The starting design is a 65-residue minibinder set against a Coenzyme Q-binding protein COQ10 START domain-containing protein from Actinomycetota.

Target: MIDKLKVSRVVNADTEQCHALVADVESYGSWVSDLREVSVGARDDQGRVTEATFRVAAMGRSATYSLIYDYSESPSLIKWELASGDIIKRLDGSYRFDRLADDPRMTEVTYELAIELAVPLPGFVKRRAEGRIAHAALDDFQSKVEG

Starting binder: RRRRRRRRRIPVYLGPDIRFTIEFSYTEDDDDDPDLTVRAYGEDLDDRGRRFVDNLMFLLRLILD

Co-folded model of the target and the binder:
Amino acid sequence: MIDKLKVSRVVNADTEQCHALVADVESYGSWVSDLREVSVGARDDQGRVTEATFRVAAMGRSATYSLIYDYSESPSLIKWELASGDIIKRLDGSYRFDRLADDPRMTEVTYELAIELAVPLPGFVKRRAEGRIAHAALDDFQSKVEG
Amino acid sequence: RRRRRRRRRIPVYLGPDIRFTIEFSYTEDDDDDPDLTVRAYGEDLDDRGRRFVDNLMFLLRLILD
Repeated sequence: MIDKLKVSRVVNADTEQCHALVADVESYGSWVSDLREVSVGARDDQGRVTEATFRVAAMGRSATYSLIYDYSESPSLIKWELASGDIIKRLDGSYRFDRLADDPRMTEVTYELAIELAVPLPGFVKRRAEGRIAHAALDDFQSKVEG
Repeated sequence: RRRRRRRRRIPVYLGPDIRFTIEFSYTEDDDDDPDLTVRAYGEDLDDRGRRFVDNLMFLLRLILD
């Protein structure tokens, strides 16, 4: 079984800028598409968000889920796992930041994601959902970090 | 040459009050972006069950398109 989908993109920002944006979980509502609300649930001793609840919503419909963040491999990698959700049963992923050897002002950002819902998804549907989410996430991230 | 259209129906039982079938319709081939639609069929759903199905379908359409 392939565990997580990987998508990579080179962005015109250094690794510190990329890492700082991903770690600023509280701000996601201002730049992540479809995200209605972010509520911080917990922080570590350094003030980094370790648990947050997210709501995507439109037209009287919504989905809410909570993530737990892992900074043990920062600044090169930020990971998360699903803590809870009613419809979403897995939403585990990561951002990895690799400095470009030829230009340290640029970063190769690798996004990983695995999704499971309360209903079984055929494999091709799962892959399509993961791909759509990953590309949308990287589009929003790139627009924000380069902006 | 026309692609073959497939349908996958998955019965869902999330307790006594939430029973429905989810149907994925798609073109089965090597295309990177197959035409994919999703529908749900439920009988005798109460308000809670309908809300769950509505929220699920919202999420599926959001993440599949």

The binder's helix lays Phe58 against the target strands around Val56 and Arg61, Leu56 and Leu59 against target Ile87, and Ile63 and Leu64 against the target helix spanning Val125 to Ile133. Two binder strands cover the target from Val119 to Val125, and a loop reaches target Arg128 and Arg132. All structures and outcomes here are computational predictions, and none has been checked by experiment. Each variant mutates the parent, the best binder so far.

## Variant 1

Leu36Ile and Ile63Met together strengthen the modelled interaction. Ile36 keeps the loop's contacts with target Phe124 and Arg128. Met63 trades target Ala129 for Ile115 and Leu117 while retaining Ile133, suggesting that its longer, flexible chain reaches further across this hydrophobic patch. Neither mutation is tested alone, and both enter the parent.

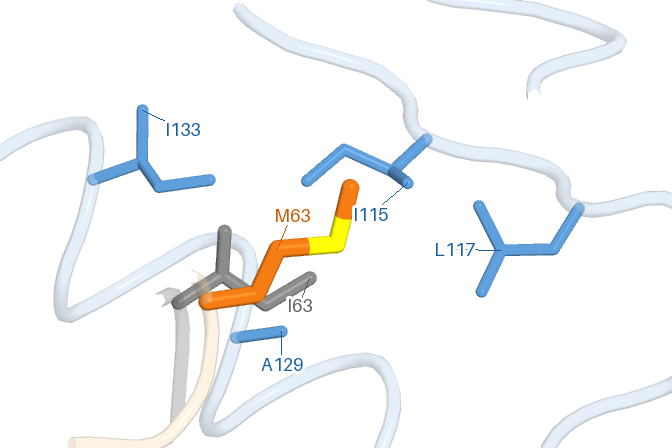
Ile63Met, with the old side chain gray, the new one orange, and target Ile115, Leu117, Ala129 and Ile133 blue. The close-ups each come from a single predicted structure, whose polar contacts are dashed; the discussion ignores those that don't recur across predictions.

## Variant 2

With Phe58Leu and Leu64Tyr, the design ranks far lower. In the parent, Phe58 spans five target strand residues and Leu64 nestles against target Val125, Arg128 and Ala129. The variant cannot be placed reliably, so lost ring surface and crowding by tyrosine are only possible explanations.

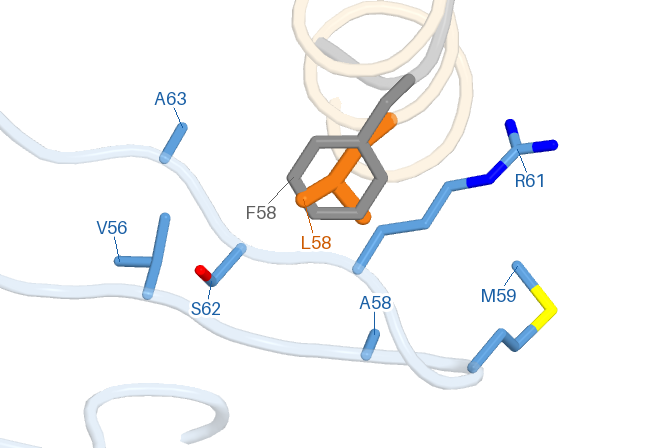
Phe58Leu near target Ala58, Met59 and Arg61.

## Variant 3

Phe24Val and Glu28Leu leave the ranking about level, and the parent stays. Valine gives up the ring's contacts with target Leu121 and Pro122 and only grazes Val125, while loop position 28 loses target Phe124. A new salt bridge from binder Asp54 to target Arg61 may help compensate.

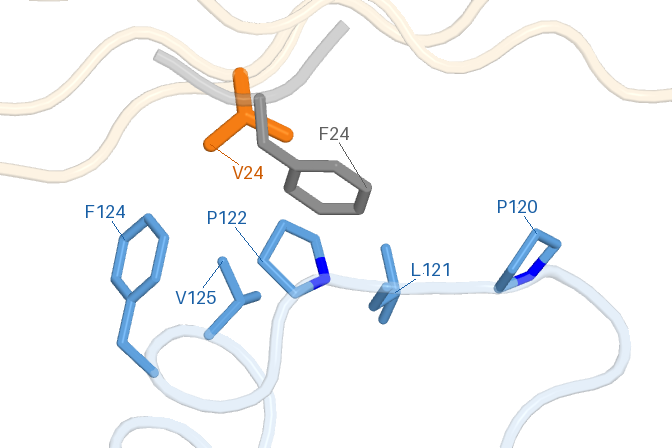
Phe24Val beside target Leu121, Pro122 and Val125.

## Variant 4

Pro34Tyr, Leu64Met and Asp65Trp come out behind in the prediction. Tyr34 meets the same target residues as proline, and Trp65 keeps a backbone hydrogen bond to target Arg132, so neither ring gains a partner. Met64 loses contact with target Arg128, hinting that branched leucine fits better, though the contacts explain little.

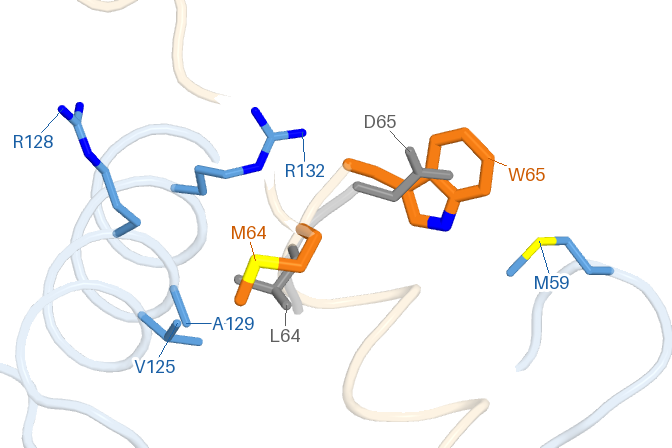
Leu64Met and Asp65Trp with target Val125, Arg128 and Arg132.

## Variant 5

Ile36Tyr and Leu60Trp make the modelled interaction much weaker. The parent's Ile36 rests against target Phe124 and Arg128, and its Leu60 against target Leu117. Large rings may not fit these spaces, but there is no dependable pose to confirm it.

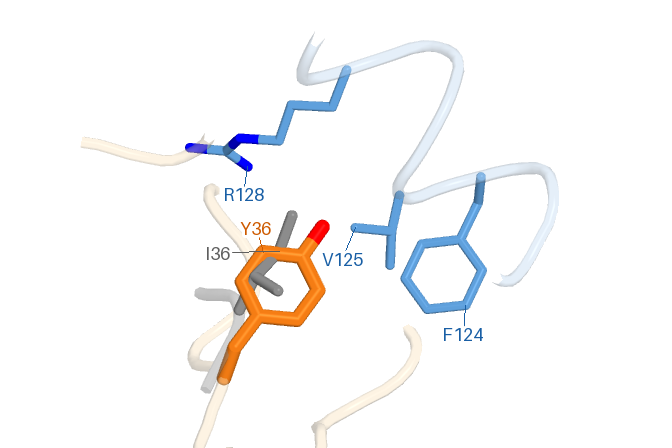
Ile36Tyr near target Phe124, Val125 and Arg128.

## Variant 6

Combining Tyr26Asn, Asn55Val and Asp65Thr drops the design far below the parent. Strand residue Tyr26 covers target Pro122, Phe124 and Val125, whereas asparagine merely brushes Phe124. Val55 exchanges a hydrogen bond to target Arg61 for contact with Ile87, and Thr65 preserves its backbone bond. The missing ring and side-chain hydrogen bond are plausible costs.

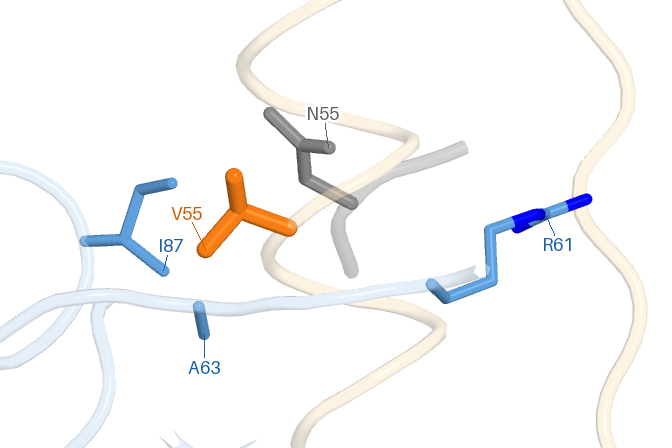
Asn55Val among target Arg61, Ala63 and Ile87.

## Variant 7

The variant carrying Ile22Thr, Ile36Val and Phe58Ile ranks lower. Thr22 loses a faint contact with target Val119, and Val36 moves from target Phe124 to Val125. Of the ring's five target partners, Ile58 keeps only Arg61, probably because a compact side chain cannot cover so broad a surface.

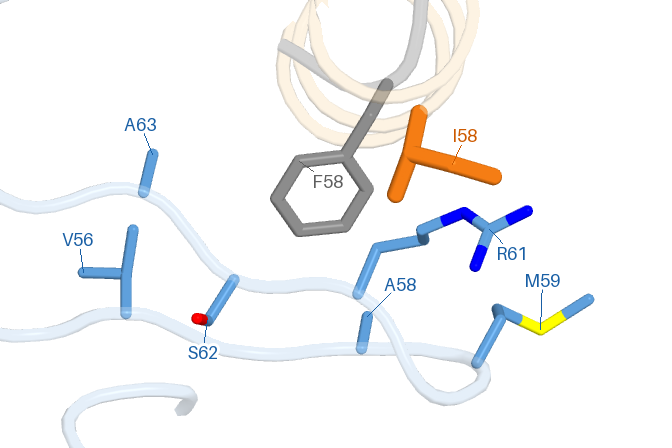
Phe58Ile with target Ala58, Arg61 and Ser62.

## Variant 8

Leu60Arg and Leu64Lys fall far behind in the prediction. Both put positive charge on the helix where leucines meet target Leu117, Val125 and Ala129, with target Arg128 and Arg132 nearby. Burying charge there is probably costly, although no trustworthy pose emerges.

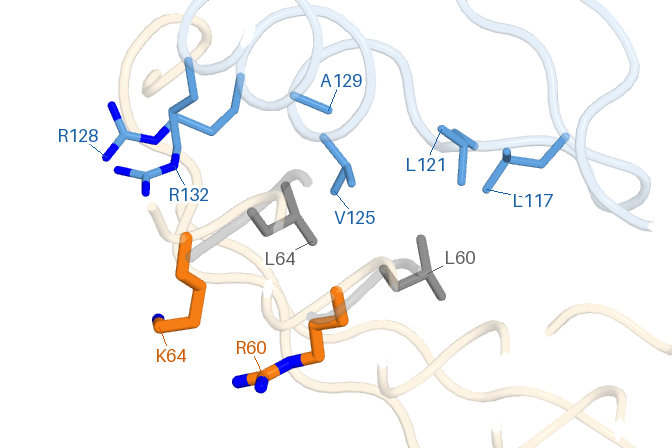
Leu60Arg and Leu64Lys laid onto the parent's pose, near target Leu117, Val125 and Arg128.

## Variant 9

Ile10Tyr and Ile22Trp, both on the strands, weaken the modelled interaction. Trp22 lies against target Val119 and Pro120 and hydrogen-bonds to the latter's backbone. However, binder positions 8, 10 and 26 all lose target Pro122, so the added bulk may disturb how the strands sit.

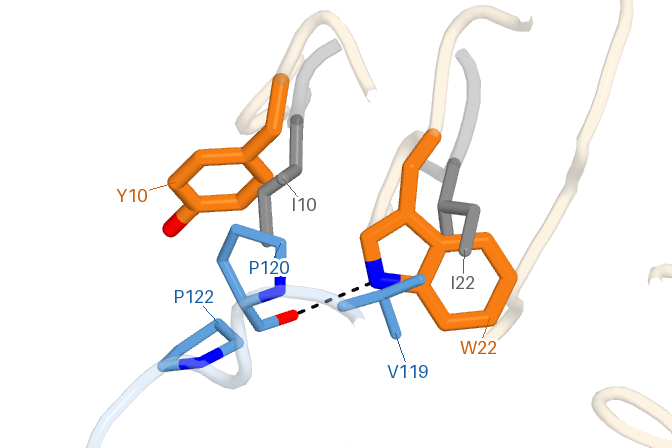
Ile10Tyr and Ile22Trp beside target Val119, Pro120 and Pro122.

## Variant 10

Asn55Trp, Phe58Val and Leu64Gln together rank far lower. The pose changes, with Trp55 reaching a patch around target Tyr65, Ile88 and Leu91. Meanwhile Val58 covers less of the target strands, and polar Gln64 nearly leaves the target helix. The new patch apparently cannot repay these losses.

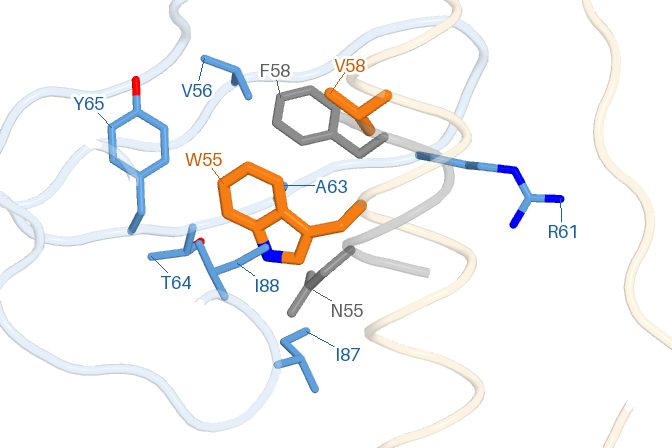
Phe58Val and Asn55Trp near target Arg61, Tyr65 and Ile87, with the parent laid onto the new pose.

## Variant 11

Pro34Gly and Asp65Ala make little difference to the prediction and are not kept. Gly34 replaces proline's contacts with a backbone hydrogen bond to target Arg128, and Ala65 retains the one to target Arg132. Backbone bonds need no particular side chain, which may explain the tolerance.

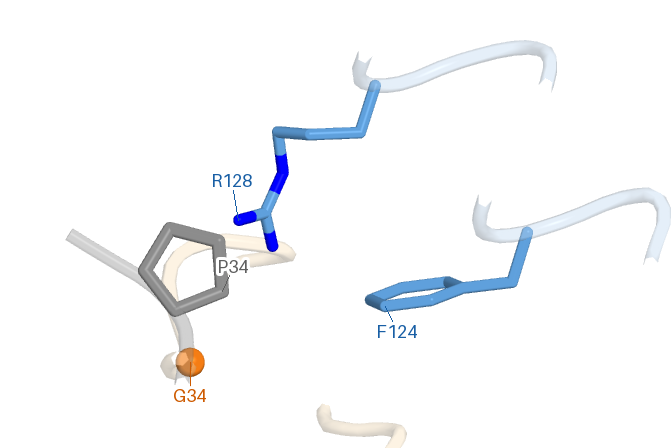
Pro34Gly beside target Phe124 and Arg128.

## Variant 12

After Asp29Leu, Phe58Tyr and Met63Asp, the modelled interaction is far weaker. Position 29 remains peripheral, and in an altered pose Tyr58 hydrogen-bonds to target Asp34. Asp63 abandons target Ile115, Leu117 and Ile133. A carboxylate probably suits that nonpolar patch poorly, and tyrosine's own effect remains unresolved.

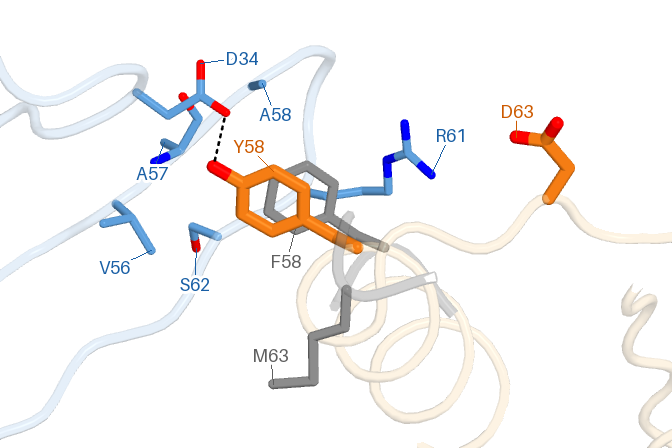
Phe58Tyr and Met63Asp with target Asp34, Val56 and Arg61, the parent overlaid on the new pose.

## Variant 13

Ile22Leu, Pro34Ser and Leu62Arg come out ahead in the prediction. Leu22 settles against target Val119, which isoleucine only skims, and Ser34 hydrogen-bonds to target Arg128 through both backbone and side chain. Position 62 leaves target Val56 to form a salt bridge with target Asp34, giving the new charge a partner. Any of the three may contribute, and all join the parent.

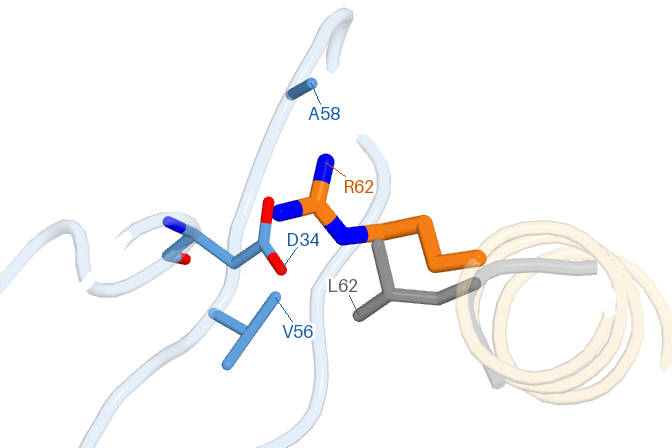
Leu62Arg near target Asp34, Val56 and Ala58.

## Variant 14

Against this new parent, Val12Phe, Phe58Asp and Met63Tyr rank much lower. Phe12 adds target Pro120, and Asp58 forms a salt bridge with target Arg61 but sheds the ring's other contacts. Tyr63 keeps only target Ile133. One charge pair seems a poor substitute for broad hydrophobic contact.

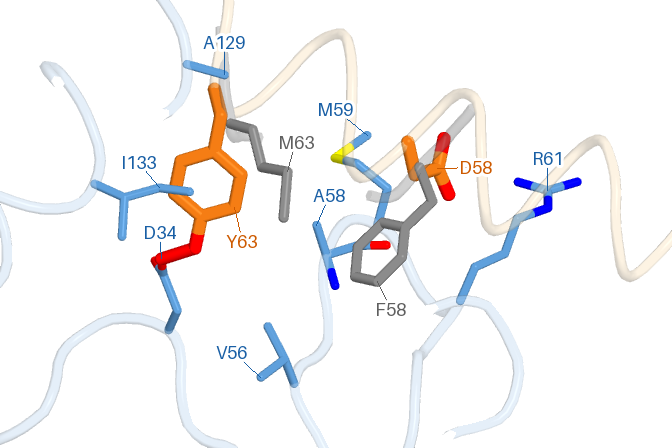
Met63Tyr and Phe58Asp with target Arg61, Ala129 and Ile133.

## Variant 15

Leu14Ser, Phe52Met and Leu56Lys sharply weaken the modelled interaction. Ser14 loses only marginal contacts, but Met52 gives up target Ile87, Ala118 and Val119. Lys56 pairs with target Asp86 while also losing Val119. The helix probably needs its nonpolar contact with these two target loops.

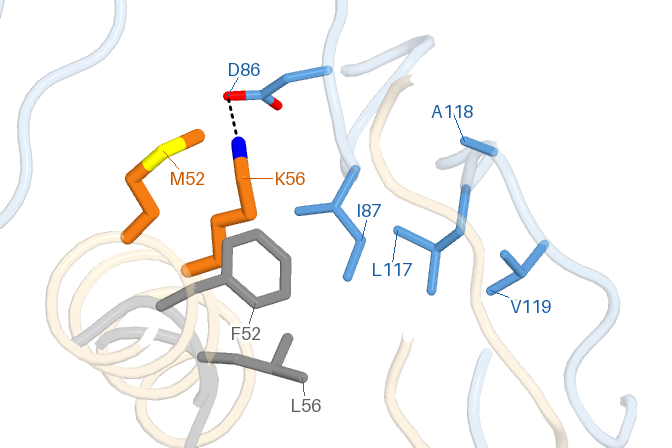
Leu56Lys and Phe52Met near target Asp86, Ile87 and Val119.

## Variant 16

With Asp54Gly and Phe58Trp, the design roughly ties the parent, which is retained. Position 54 hardly reaches target Arg61 either way. Trp58 covers the same five target residues as phenylalanine, suggesting that another broad aromatic face can serve here.

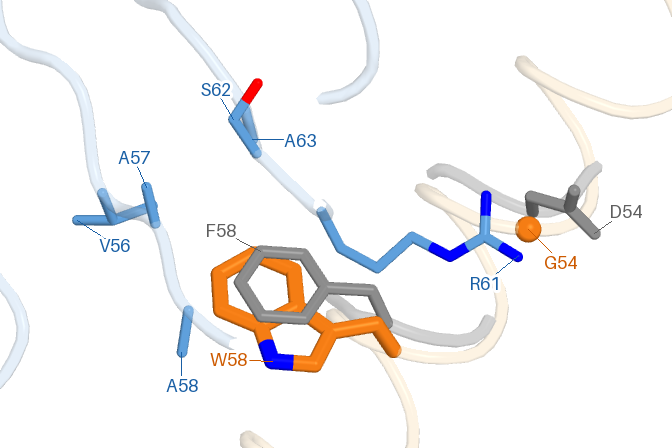
Phe58Trp and Asp54Gly beside target Val56, Ala58 and Arg61.

## Variant 17

Leu22Phe and Leu64Asp land far behind in the prediction. The binder repositions: Phe22 loses target Val119, Asp64 loses target Val125 and Arg128, and the binder loop's hydrogen bonds to Arg128 disappear. Despite the nearby target arginines, position 64 appears to need hydrophobic shape more than negative charge.

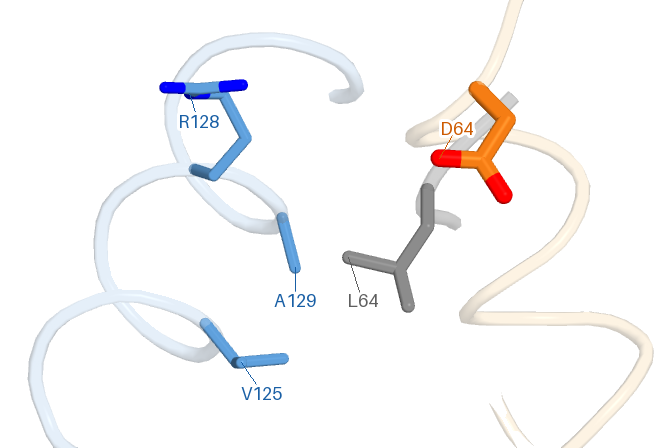
Leu64Asp near target Val125, Arg128 and Ala129.

## What the target wants

The best design is variant 13, which carries Ile22Leu, Pro34Ser, Leu36Ile, Leu62Arg and Ile63Met. It ranks far above the start, and its interface is predicted with confidence.

Final binder: RRRRRRRRRIPVYLGPDIRFTLEFSYTEDDDDDSDITVRAYGEDLDDRGRRFVDNLMFLLRRMLD

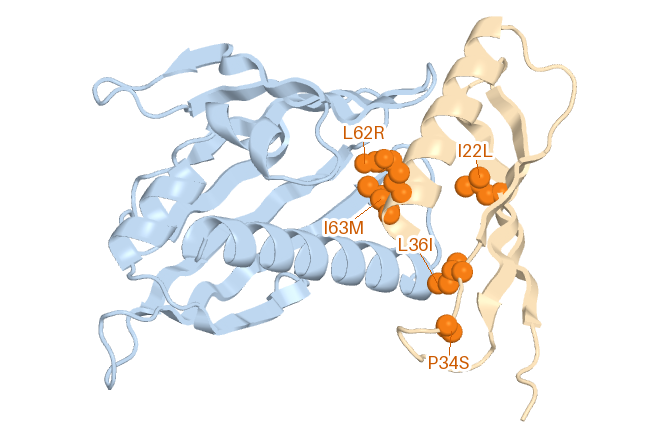
The final complex, with the target pale blue, the binder pale orange and the side chains changed from the start as orange spheres.

The predictions favor a hydrophobic face on the binder's helix, although mutations always come in groups and individual preferences are inferences. Phenylalanine or tryptophan at 58 covers the target strands. Phe52, Leu56, Leu59 and Leu60 meet the target surface around Ile87, Leu117 and Val119, while Met63 reaches target Leu117 and Ile133. Leucine at 64 fits the target helix, and every variant replacing it ranks lower.

Around that core, the favored binder has leucine at 22, tyrosine at 26 and isoleucine at 36. Its polar groups have matching partners: Ser34 with target Arg128, and Arg62 with target Asp34. Binder positions 24, 54 and 65 can accept smaller residues.

The predictions disfavor charge at binder positions 56, 58, 60, 63 and 64, smaller aliphatic residues at 58, and bulky rings at 22, 36, 60, 63 and 64. A new salt bridge looks worthwhile only when the hydrophobic core stays in place.